Mutations in a minibinder for a Burkholderia Fis family transcriptional regulator

The target is a Fis family transcriptional regulator from Burkholderia, possibly one domain of it: MKPRTKPTSHRSKKPLSKDMLLPLTAAVARKKALEHHLALASLQNGNGTPDALSKVFQTIYLAYFVHEATVGRHDLDQFRMAEAAVVDCAVAGKKTDIFEIPAAGRAAVEHILLMHDQQLATVPAHVIATAHARLAQFVANEKLSPIAGV
The starting binder, a minibinder of 91 residues: MSRRESERDERRAFVAKLFLNPKDVPEDFLELLGLDPEEFAELILALAEAGGVDDDEDRKELEELLKKADDGDEDSDEAIIEFYEKIIKKK

In silico complex, binder last:
């Protein structure tokens, strides 16, 4: 057994590294899935908000980063269509205060969110953590969308 | 990579970033993983130092360890910890 660095407490239930090597629990994965599907629904039924759009943007990029880490840079058309649709929603919404996903891109966005449901249920948690780090780096440092780059 | 495509992609990224908040990402992640802030900080520091698990041989080794953990093998917990310690120490 390799030592933990902190000597003091047994309060930890599981080793931190074990939790990161397993998929998220079903309860956690379902909660996240509910959140992004509710956000998408609001952007299709006239109740869209900037917060709902933020959730859908996050989900698309996280799904992309997980996809890249597990499958590679293959099958990117749906990601590009989804990104374009959500960007169009954002641009129109900033002008009109109406946040609605354009009909032409709805299927792509739905597809990516469903893909992310499967990712949350099946990939190790450290893959999800890395995707979050990649998202933060994109926001802080990068001019081009990771989906656009080749 | 045409100039028009690069300019469009750059504008899309700019628009996306108006709706992405890096501070909100860690809290969503804590909720997803059931981690407290200290556990999250340790994970992020370890992954940043290791550069992630991006080597094909290391990724394959991790997948085998995860299979053993799914099967309930008690020794897999220790092997997984050792694997991450190895990854962190590579740099």
């Amino acid at each position: 057994m390799k030592p933990r660095t902190k000597p003091t407490s047994h309060r930890s239930k599981k080793p931190l590294s074990k939790d990161m090597l397993l998929p998220l629990t079903a309860a956690v994965a379902r909660k996240k899935a509910l959140e992004h599907h509710l956000a998408l629904a609001s952007l299709q039924n006239g109740n869209g908000t900037p917060d709902a759009l933020s959730k859908v943007f996050q989900t698309i990029y996280l799904a992309y980063f997980v996809h890249e880490a597990t499958v590679g840079r293959h099958d990117l058309d749906q990601f590009r269509m989804a990104e374009a649709a959500v960007v169009d929603c954002a641009v129109a919404g900033k002008k009109t205060d109406i946040f609605e996903i354009p009909a032409a891109g709805r299927a792509a966005v739905e597809h990516i969110l469903l893909m992310h449901d499967q990712q949350l249920a099946t990939v190790p948690a450290h893959v999800i953590a890395t995707a979050h780090a990649r998202l933060a780096q994109f926001v802080a440092n990068e001019k081009l969308s990771p989906i656009a780059g080749v | 990579m045409s100039r028009r495509e690069s300019e469009r992609d750059e504008r899309r990224a700019f628009v996306a970033k108006l709706f992405l908040n890096p501070k909100d990402v860690p809290e969503d992640f804590l909720e997803l993983l059931g981690l407290d802030p200290e556990e999250f900080a340790e994970l992020i520091l370890a992954l940043a130092e290791a550069g992630g698990v991006d080597d094909d041989e290391d990724r394959k080794e991790l997948e085998e360890l995860l299979k053993k953990a799914d099967d309930g093998d008690e020794d897999s917990d220790e092997a997984i910890i050792e694997f991450y310690e190895k990854i962190i120490k590579k740099k």
Every structure and every binding outcome below is the output of a structure prediction model; nothing here was measured in an assay.

Should F29L be considered a gain-of-binding variant? F29 sits in the binder's helix 2. The starting design has no pose the model is sure of, so there are no trustworthy contacts to list for the old phenylalanine.

Result: Yes, it is predicted to gain binding, and by a large margin, so F29L becomes the incumbent. L29 now rests against the target's A129 and H132. Leucine is greasy but smaller than phenylalanine, which may suit this spot, though without a reliable starting pose the comparison stays tentative.

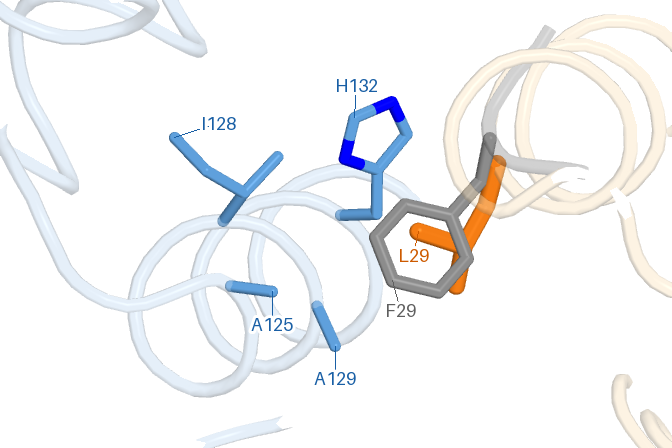
F29L on the binder, with the old side chain in gray, the new one in orange and the target's A125, I128, A129 and H132 in blue. Only one of the repeated predictions is pictured each time, with dashes for its possible hydrogen bonds; the text goes by what most predictions agree on, which may be fewer bonds.

Does M1S + I88A hurt the binder's binding? In the incumbent, the binder's M1 lies in a loop and only grazes the target's G149. I88, in helix 5, packs against the target's A133, A136 and Q137.

Result: Yes, the model expects much weaker binding, and the incumbent stays. Neither S1 nor A88 keeps a steady contact with the target. The whole pose shifts: the binder's D9 loses a backbone-to-backbone hydrogen bond with the target's S145, while L47 gains contact with the target's A133. Alanine offers far less greasy surface than isoleucine, a likely contributor, but the two mutations are not separated here.

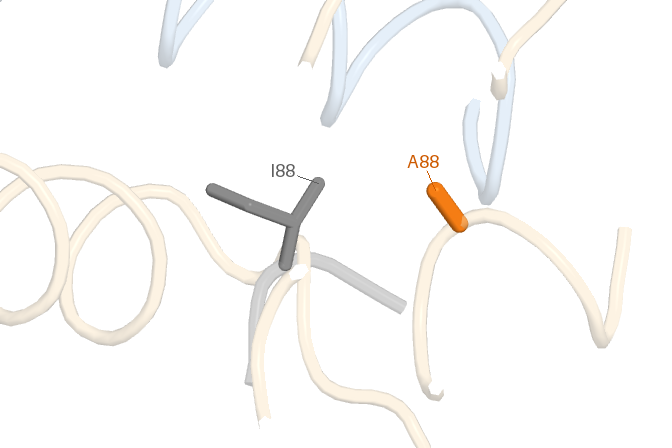
I88A, with the old binder laid onto the new pose and no target residue close enough to be drawn.

How is the thermodynamic favourability of binding affected by A16L + V25N? A16, in helix 1 of the binder, touches the target's F57 and Y61. V25, in helix 2, packs against the target's H132, L135 and A136.

Result: It is predicted to go down, by a lot, and neither mutation is kept. The model no longer settles on a reliable pose, so no new contacts can be read. The extra bulk at 16, the polar side chain at 25, or both could be responsible; this variant cannot say which.

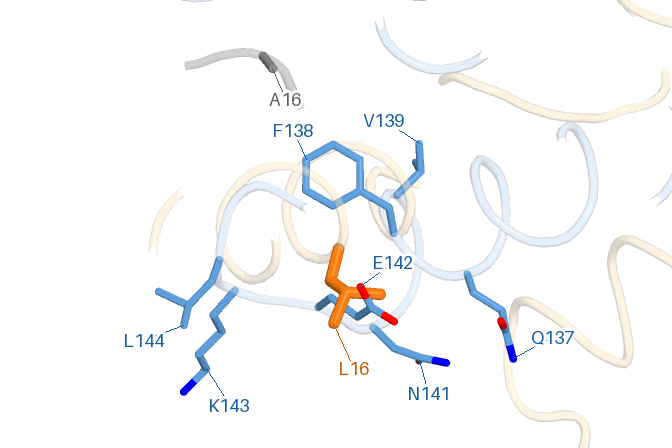
A16L, with the variant laid onto the earlier design's pose, near the target's Q137, F138, V139, N141, E142, K143 and L144.

Does R12E + E31Y reduce the binder's affinity for the target? R12, in helix 1, packs on the target's E83, A84 and V87 and forms a salt bridge with E83. E31, in helix 2, forms a salt bridge with the target's K31, although the target's E35, of like charge, is also close.

Result: Yes, the predicted affinity falls sharply, and the incumbent is unchanged. E12 keeps only the contact with the target's V87, and Y31 packs on the target's K31 without a charge to pair with it. The binder's E10 picks up the target's L144. The loss of two salt bridges is a reasonable explanation, with the blame not divisible between the mutations.

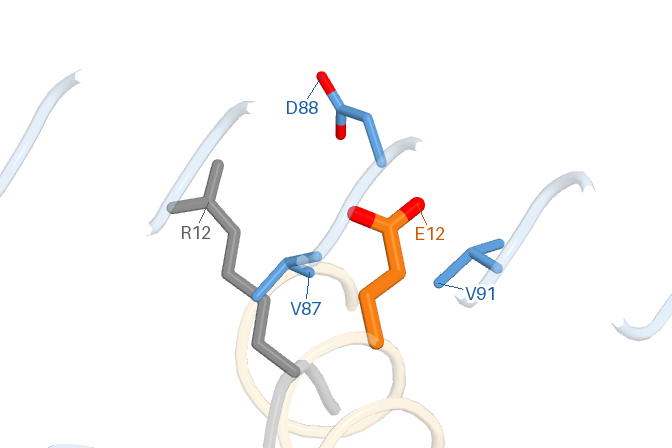
R12E, with the old binder laid onto the new pose, near the target's V87, D88 and V91.

Which direction does the affinity for the target move with A16V? The incumbent's A16 touches the target's F57 and Y61, both aromatic.

Result: Downward, according to the model, by a clear but not drastic step, so A16 stays. Oddly, V16 keeps both contacts and adds the target's F138. The losses lie elsewhere: D9 gives up its backbone-to-backbone hydrogen bond with the target's S145, V15 its contact with V87, and L20 its contact with Y61. E10 gains the target's L144. Those losses may outweigh the gains, but position 16 itself does not explain the drop.

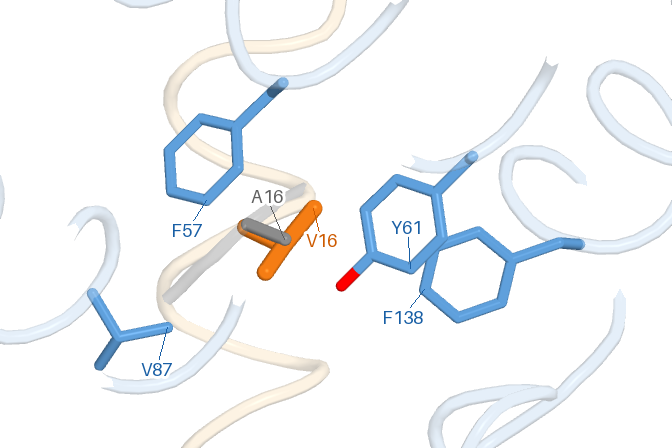
A16V on the binder, beside the target's F57, Y61, V87 and F138.

Is it true, as my colleague thinks, that the A16V + E85V variant binds the target more poorly than the incumbent? A16 has the contacts just described. E85, in helix 5 of the binder, has no steady contact with the target.

Result: No, it is predicted to bind much more strongly, and both mutations are carried forward. V16 again touches the target's F57, Y61 and F138, while V85 still touches nothing steadily. L47 gains the target's A133, yet E39 now sits near the target's D19, a like charge, D9 loses its bond with S145, and L20 loses Y61 and F138. Since A16V alone does worse, the gain depends on E85V being present, but the contacts do not show why.

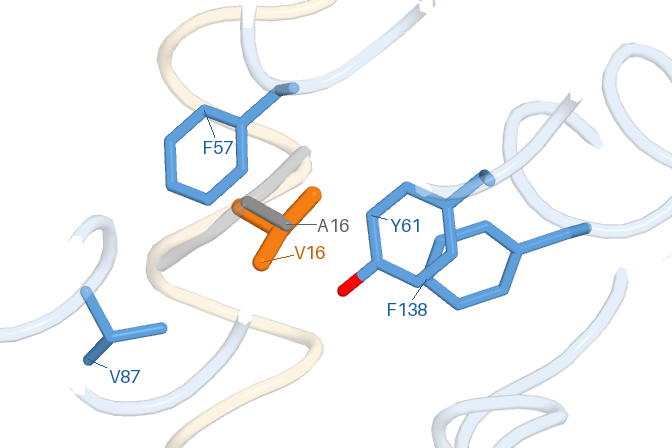
A16V in the variant that also carries E85V, beside the target's F57, Y61, V87 and F138.

Should E38V be considered a gain-of-binding variant? E38, in helix 3 of the binder, forms a salt bridge with the target's R4.

Result: No, it is predicted to lose much of its binding, and E38 stays. V38 packs on the target's R11 instead. The nearby E39 is no longer close to the target's D19, and L47 loses the target's A133. Valine has no charge to offer the arginine, which probably accounts for at least part of the loss.

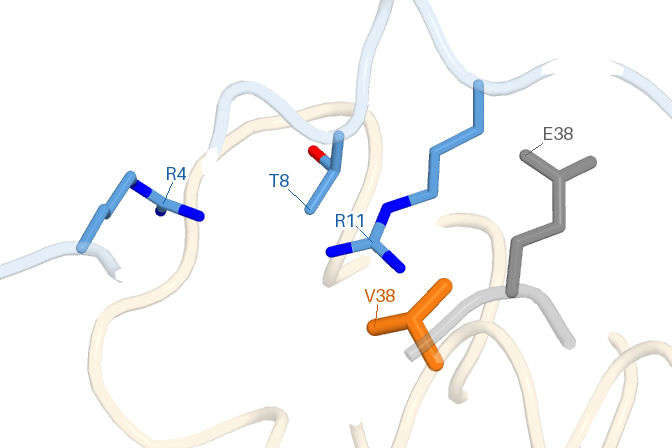
E38V on the binder, near the target's R4, T8 and R11.

Does A13S hurt the binder's binding? A13, in helix 1, packs against the target's F138 and L144.

Result: Yes, the model predicts a large loss, and the incumbent holds. S13 merely brushes the target's K143, and the pose shifts. V16 loses the target's Y61, K17 its hydrogen bond to the backbone of E142, and F19 its contact with F57; V15 gains A90. Serine is close to alanine in size but polar, which may sit badly against a greasy surface.

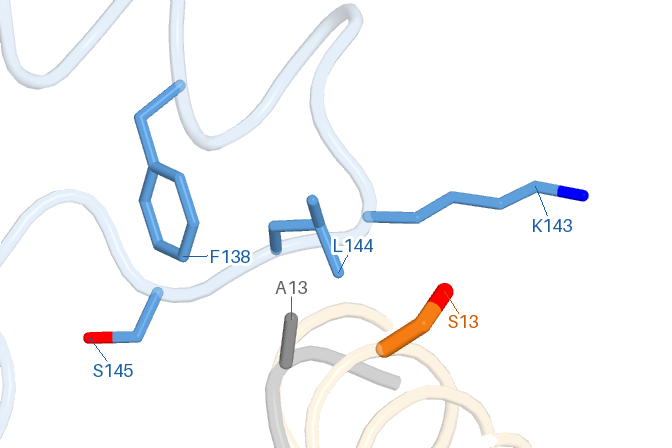
A13S on the binder, near the target's F138, K143, L144 and S145.

How is the thermodynamic favourability of binding affected by F19Y? F19, in helix 1, packs against the target's P50, L53, F57, A90, K94 and F99, and its backbone hydrogen bonds to S54.

Result: It goes down steeply in the prediction, and F19 is retained. The model finds no pose it trusts for the variant, so Y19's contacts are unknown. Tyrosine keeps the aromatic ring but adds a polar hydroxyl, which these mostly greasy surroundings may not accommodate.

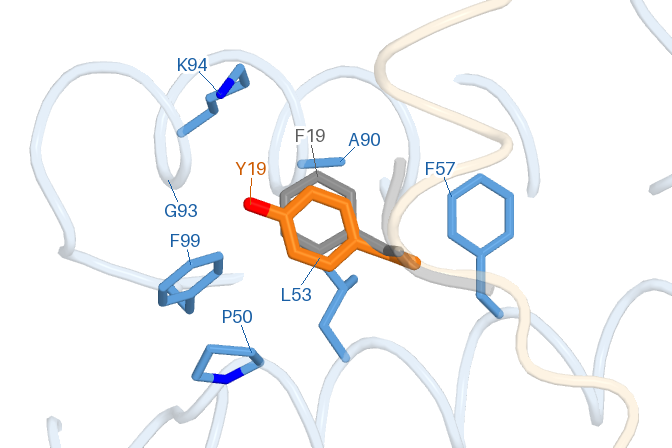
F19Y on the binder, near the target's P50, L53, F57, A90, G93, K94 and F99.

Does E10Q + R12L reduce the binder's affinity for the target? Both residues are in helix 1. In the incumbent, E10 packs on the target's L144, and R12 on the target's A84 and V87.

Result: Yes, predicted affinity drops a great deal, and neither mutation is kept. Q10 holds no steady contact, while L12 turns to the target's F57, F138 and S145. The pose shifts: A13 loses F138 and L144, and V16 loses Y61. In return, D9 reaches L144, V15 reaches F57, and R11 forms a salt bridge with D88. A greasy leucine at 12 may compete for the surface its neighbours used, though E10Q could also contribute.

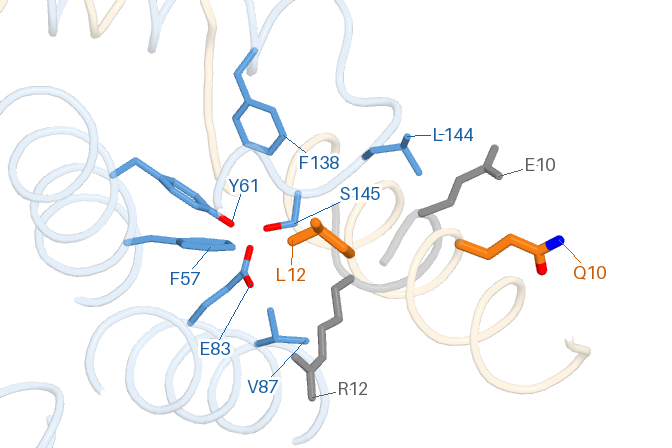
R12L and E10Q on the binder, near the target's F57, Y61, E83, V87, F138, L144 and S145.

Which direction does the affinity for the target move with L32V + K91M? L32, in helix 2, packs on the target's L24 and K32. K91, in the binder's end loop, just grazes the target's Q137 and N141.

Result: Upward, in the model's estimate, by a clear step, and both mutations join the incumbent. V32 keeps the same two contacts, and M91 still grazes Q137. Nearby, D28 now packs on the target's Q58, and E31 forms a salt bridge with the target's K32. That new charge pair may help, but the gain cannot be assigned to either mutation.

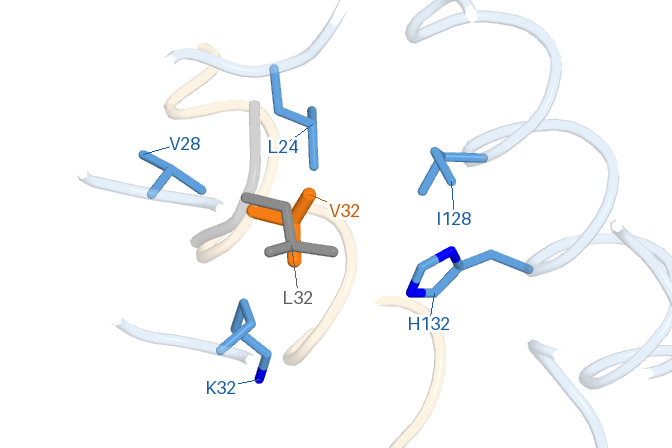
L32V on the binder, near the target's L24, V28, K32, I128 and H132.

Is it true, as my colleague thinks, that the K17H + F19M variant binds the target more poorly than the incumbent? K17, in helix 1, packs on the target's F138 and V139, and its side chain hydrogen bonds to the backbone of E142. F19 packs on the target's P50, L53, S54, F57, A90, K94 and F99, with its backbone hydrogen bonding to S54.

Result: Yes, your colleague is right as far as the prediction goes; binding is plainly weaker, and the incumbent remains. H17 still hydrogen bonds to E142 but loses F138 and V139. M19 keeps the backbone bond and the contacts with P50, L53, F57 and A90, but not those with S54, K94 and F99. Methionine is greasy but lacks an aromatic ring, a plausible part of the cost.

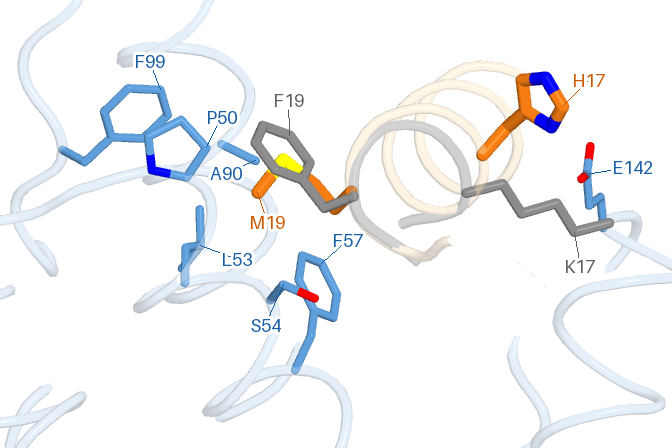
F19M and K17H on the binder, near the target's P50, L53, S54, F57, A90, F99 and E142.

Should V25S be considered a gain-of-binding variant? V25, in helix 2, packs against the target's H132, L135 and A136.

Result: No, a large loss of binding is predicted, and V25 stays. No dependable pose emerges, so S25's contacts cannot be described. Serine is smaller and polar, and probably gives up the greasy contact that valine provides.

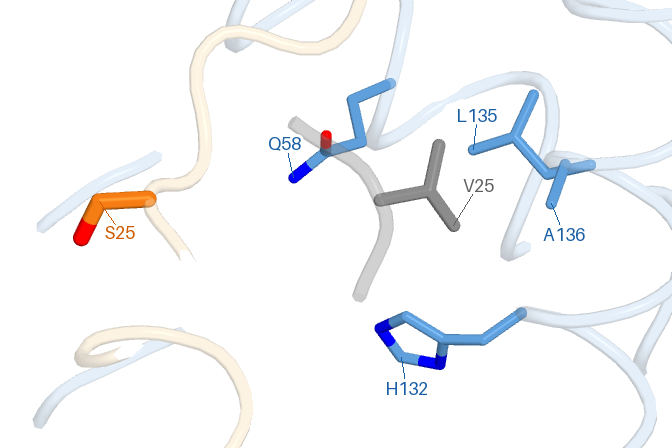
V25S, with the variant laid onto the earlier design's pose, near the target's Q58, H132, L135 and A136.

Does F40Y hurt the binder's binding? F40, in helix 3, packs on the target's M1.

Result: Yes, and the predicted damage is large, so F40 is kept. Y40 has no steady contact with the target. The binder's M1 also loses G149, D28 loses its packing on Q58, and L35 loses a backbone-to-backbone hydrogen bond with K2. The added hydroxyl may be unwelcome beside a greasy methionine.

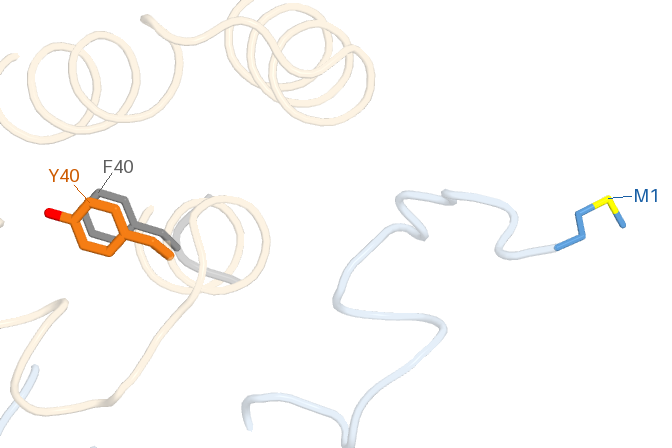
F40Y on the binder, near the target's M1.

How is the thermodynamic favourability of binding affected by K17N + D28K? K17 packs on the target's F138 and V139 and hydrogen bonds to the backbone of E142. D28, in helix 2, forms a salt bridge with the target's K32, hydrogen bonds to Q58 and H132, and packs on Q58.

Result: It is predicted to go down, by a large amount, and the incumbent is unchanged. N17 only skims the target's E142, and K28 lies close to K55, a like charge. Reversing the charge at 28 removes the attraction to K32, a likely source of trouble, although K17N may add to it.

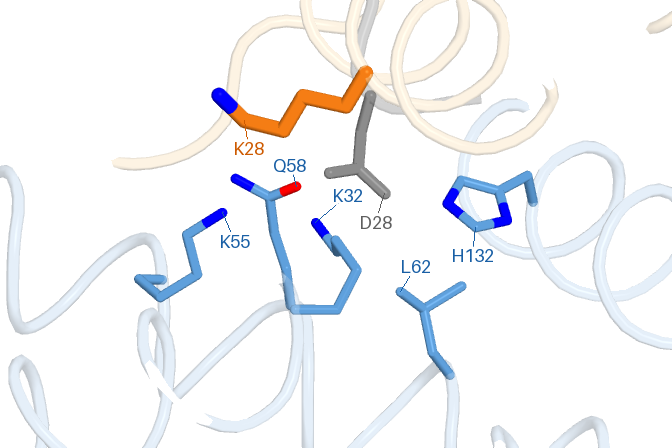
D28K on the binder, near the target's K32, K55, Q58, L62 and H132.

The best design overall is therefore the one with F29L + A16V + E85V + L32V + K91M, predicted to bind far better than the start: MSRRESERDERRAFVVKLFLNPKDVPEDLLEVLGLDPEEFAELILALAEAGGVDDDEDRKELEELLKKADDGDEDSDEAIIEFYVKIIKKM

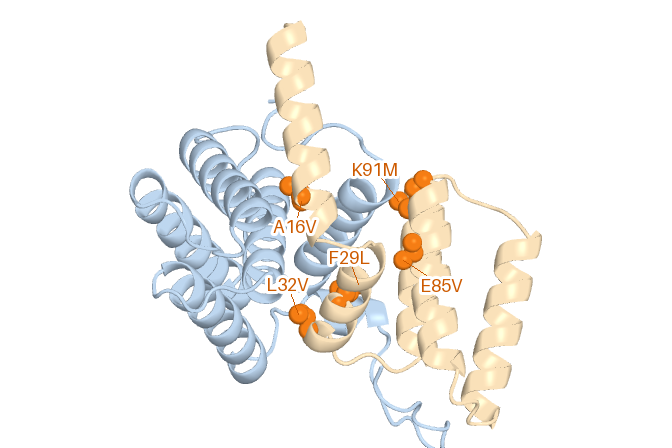
The whole final complex, with the target in pale blue, the binder in pale orange and the side chains that differ from the start as orange spheres.

What does this target want from a binder? The predictions favor a greasy face on helix 1, with phenylalanine at 19 against the target's P50, L53, F57 and F99, and a small, nonpolar alanine at 13 against F138 and L144. Tyrosine at 19 fares badly, and methionine does worse in company with K17H. Valine at 16 is favored only alongside E85V; alone it is a step back.

On helix 2, the predictions favor valine at 25, where serine fails alone and asparagine fails in a pair, and leucine at 29. Valine at 32 comes with a gain shared with K91M. On helix 3, phenylalanine at 40 is preferred to tyrosine. I88 on helix 5 looks useful, but was only tested together with M1S.

Charge matters around this core. Glutamate at 38 suits the target's R4. Arginine at 12 pairs with E83, aspartate at 28 and glutamate at 31 pair with K32, and lysine at 17 reaches E142, though the evidence for these four comes only from paired mutations. What to avoid, on these predictions, is polar groups in the greasy patches and the loss or reversal of charges that face an opposite charge on the target.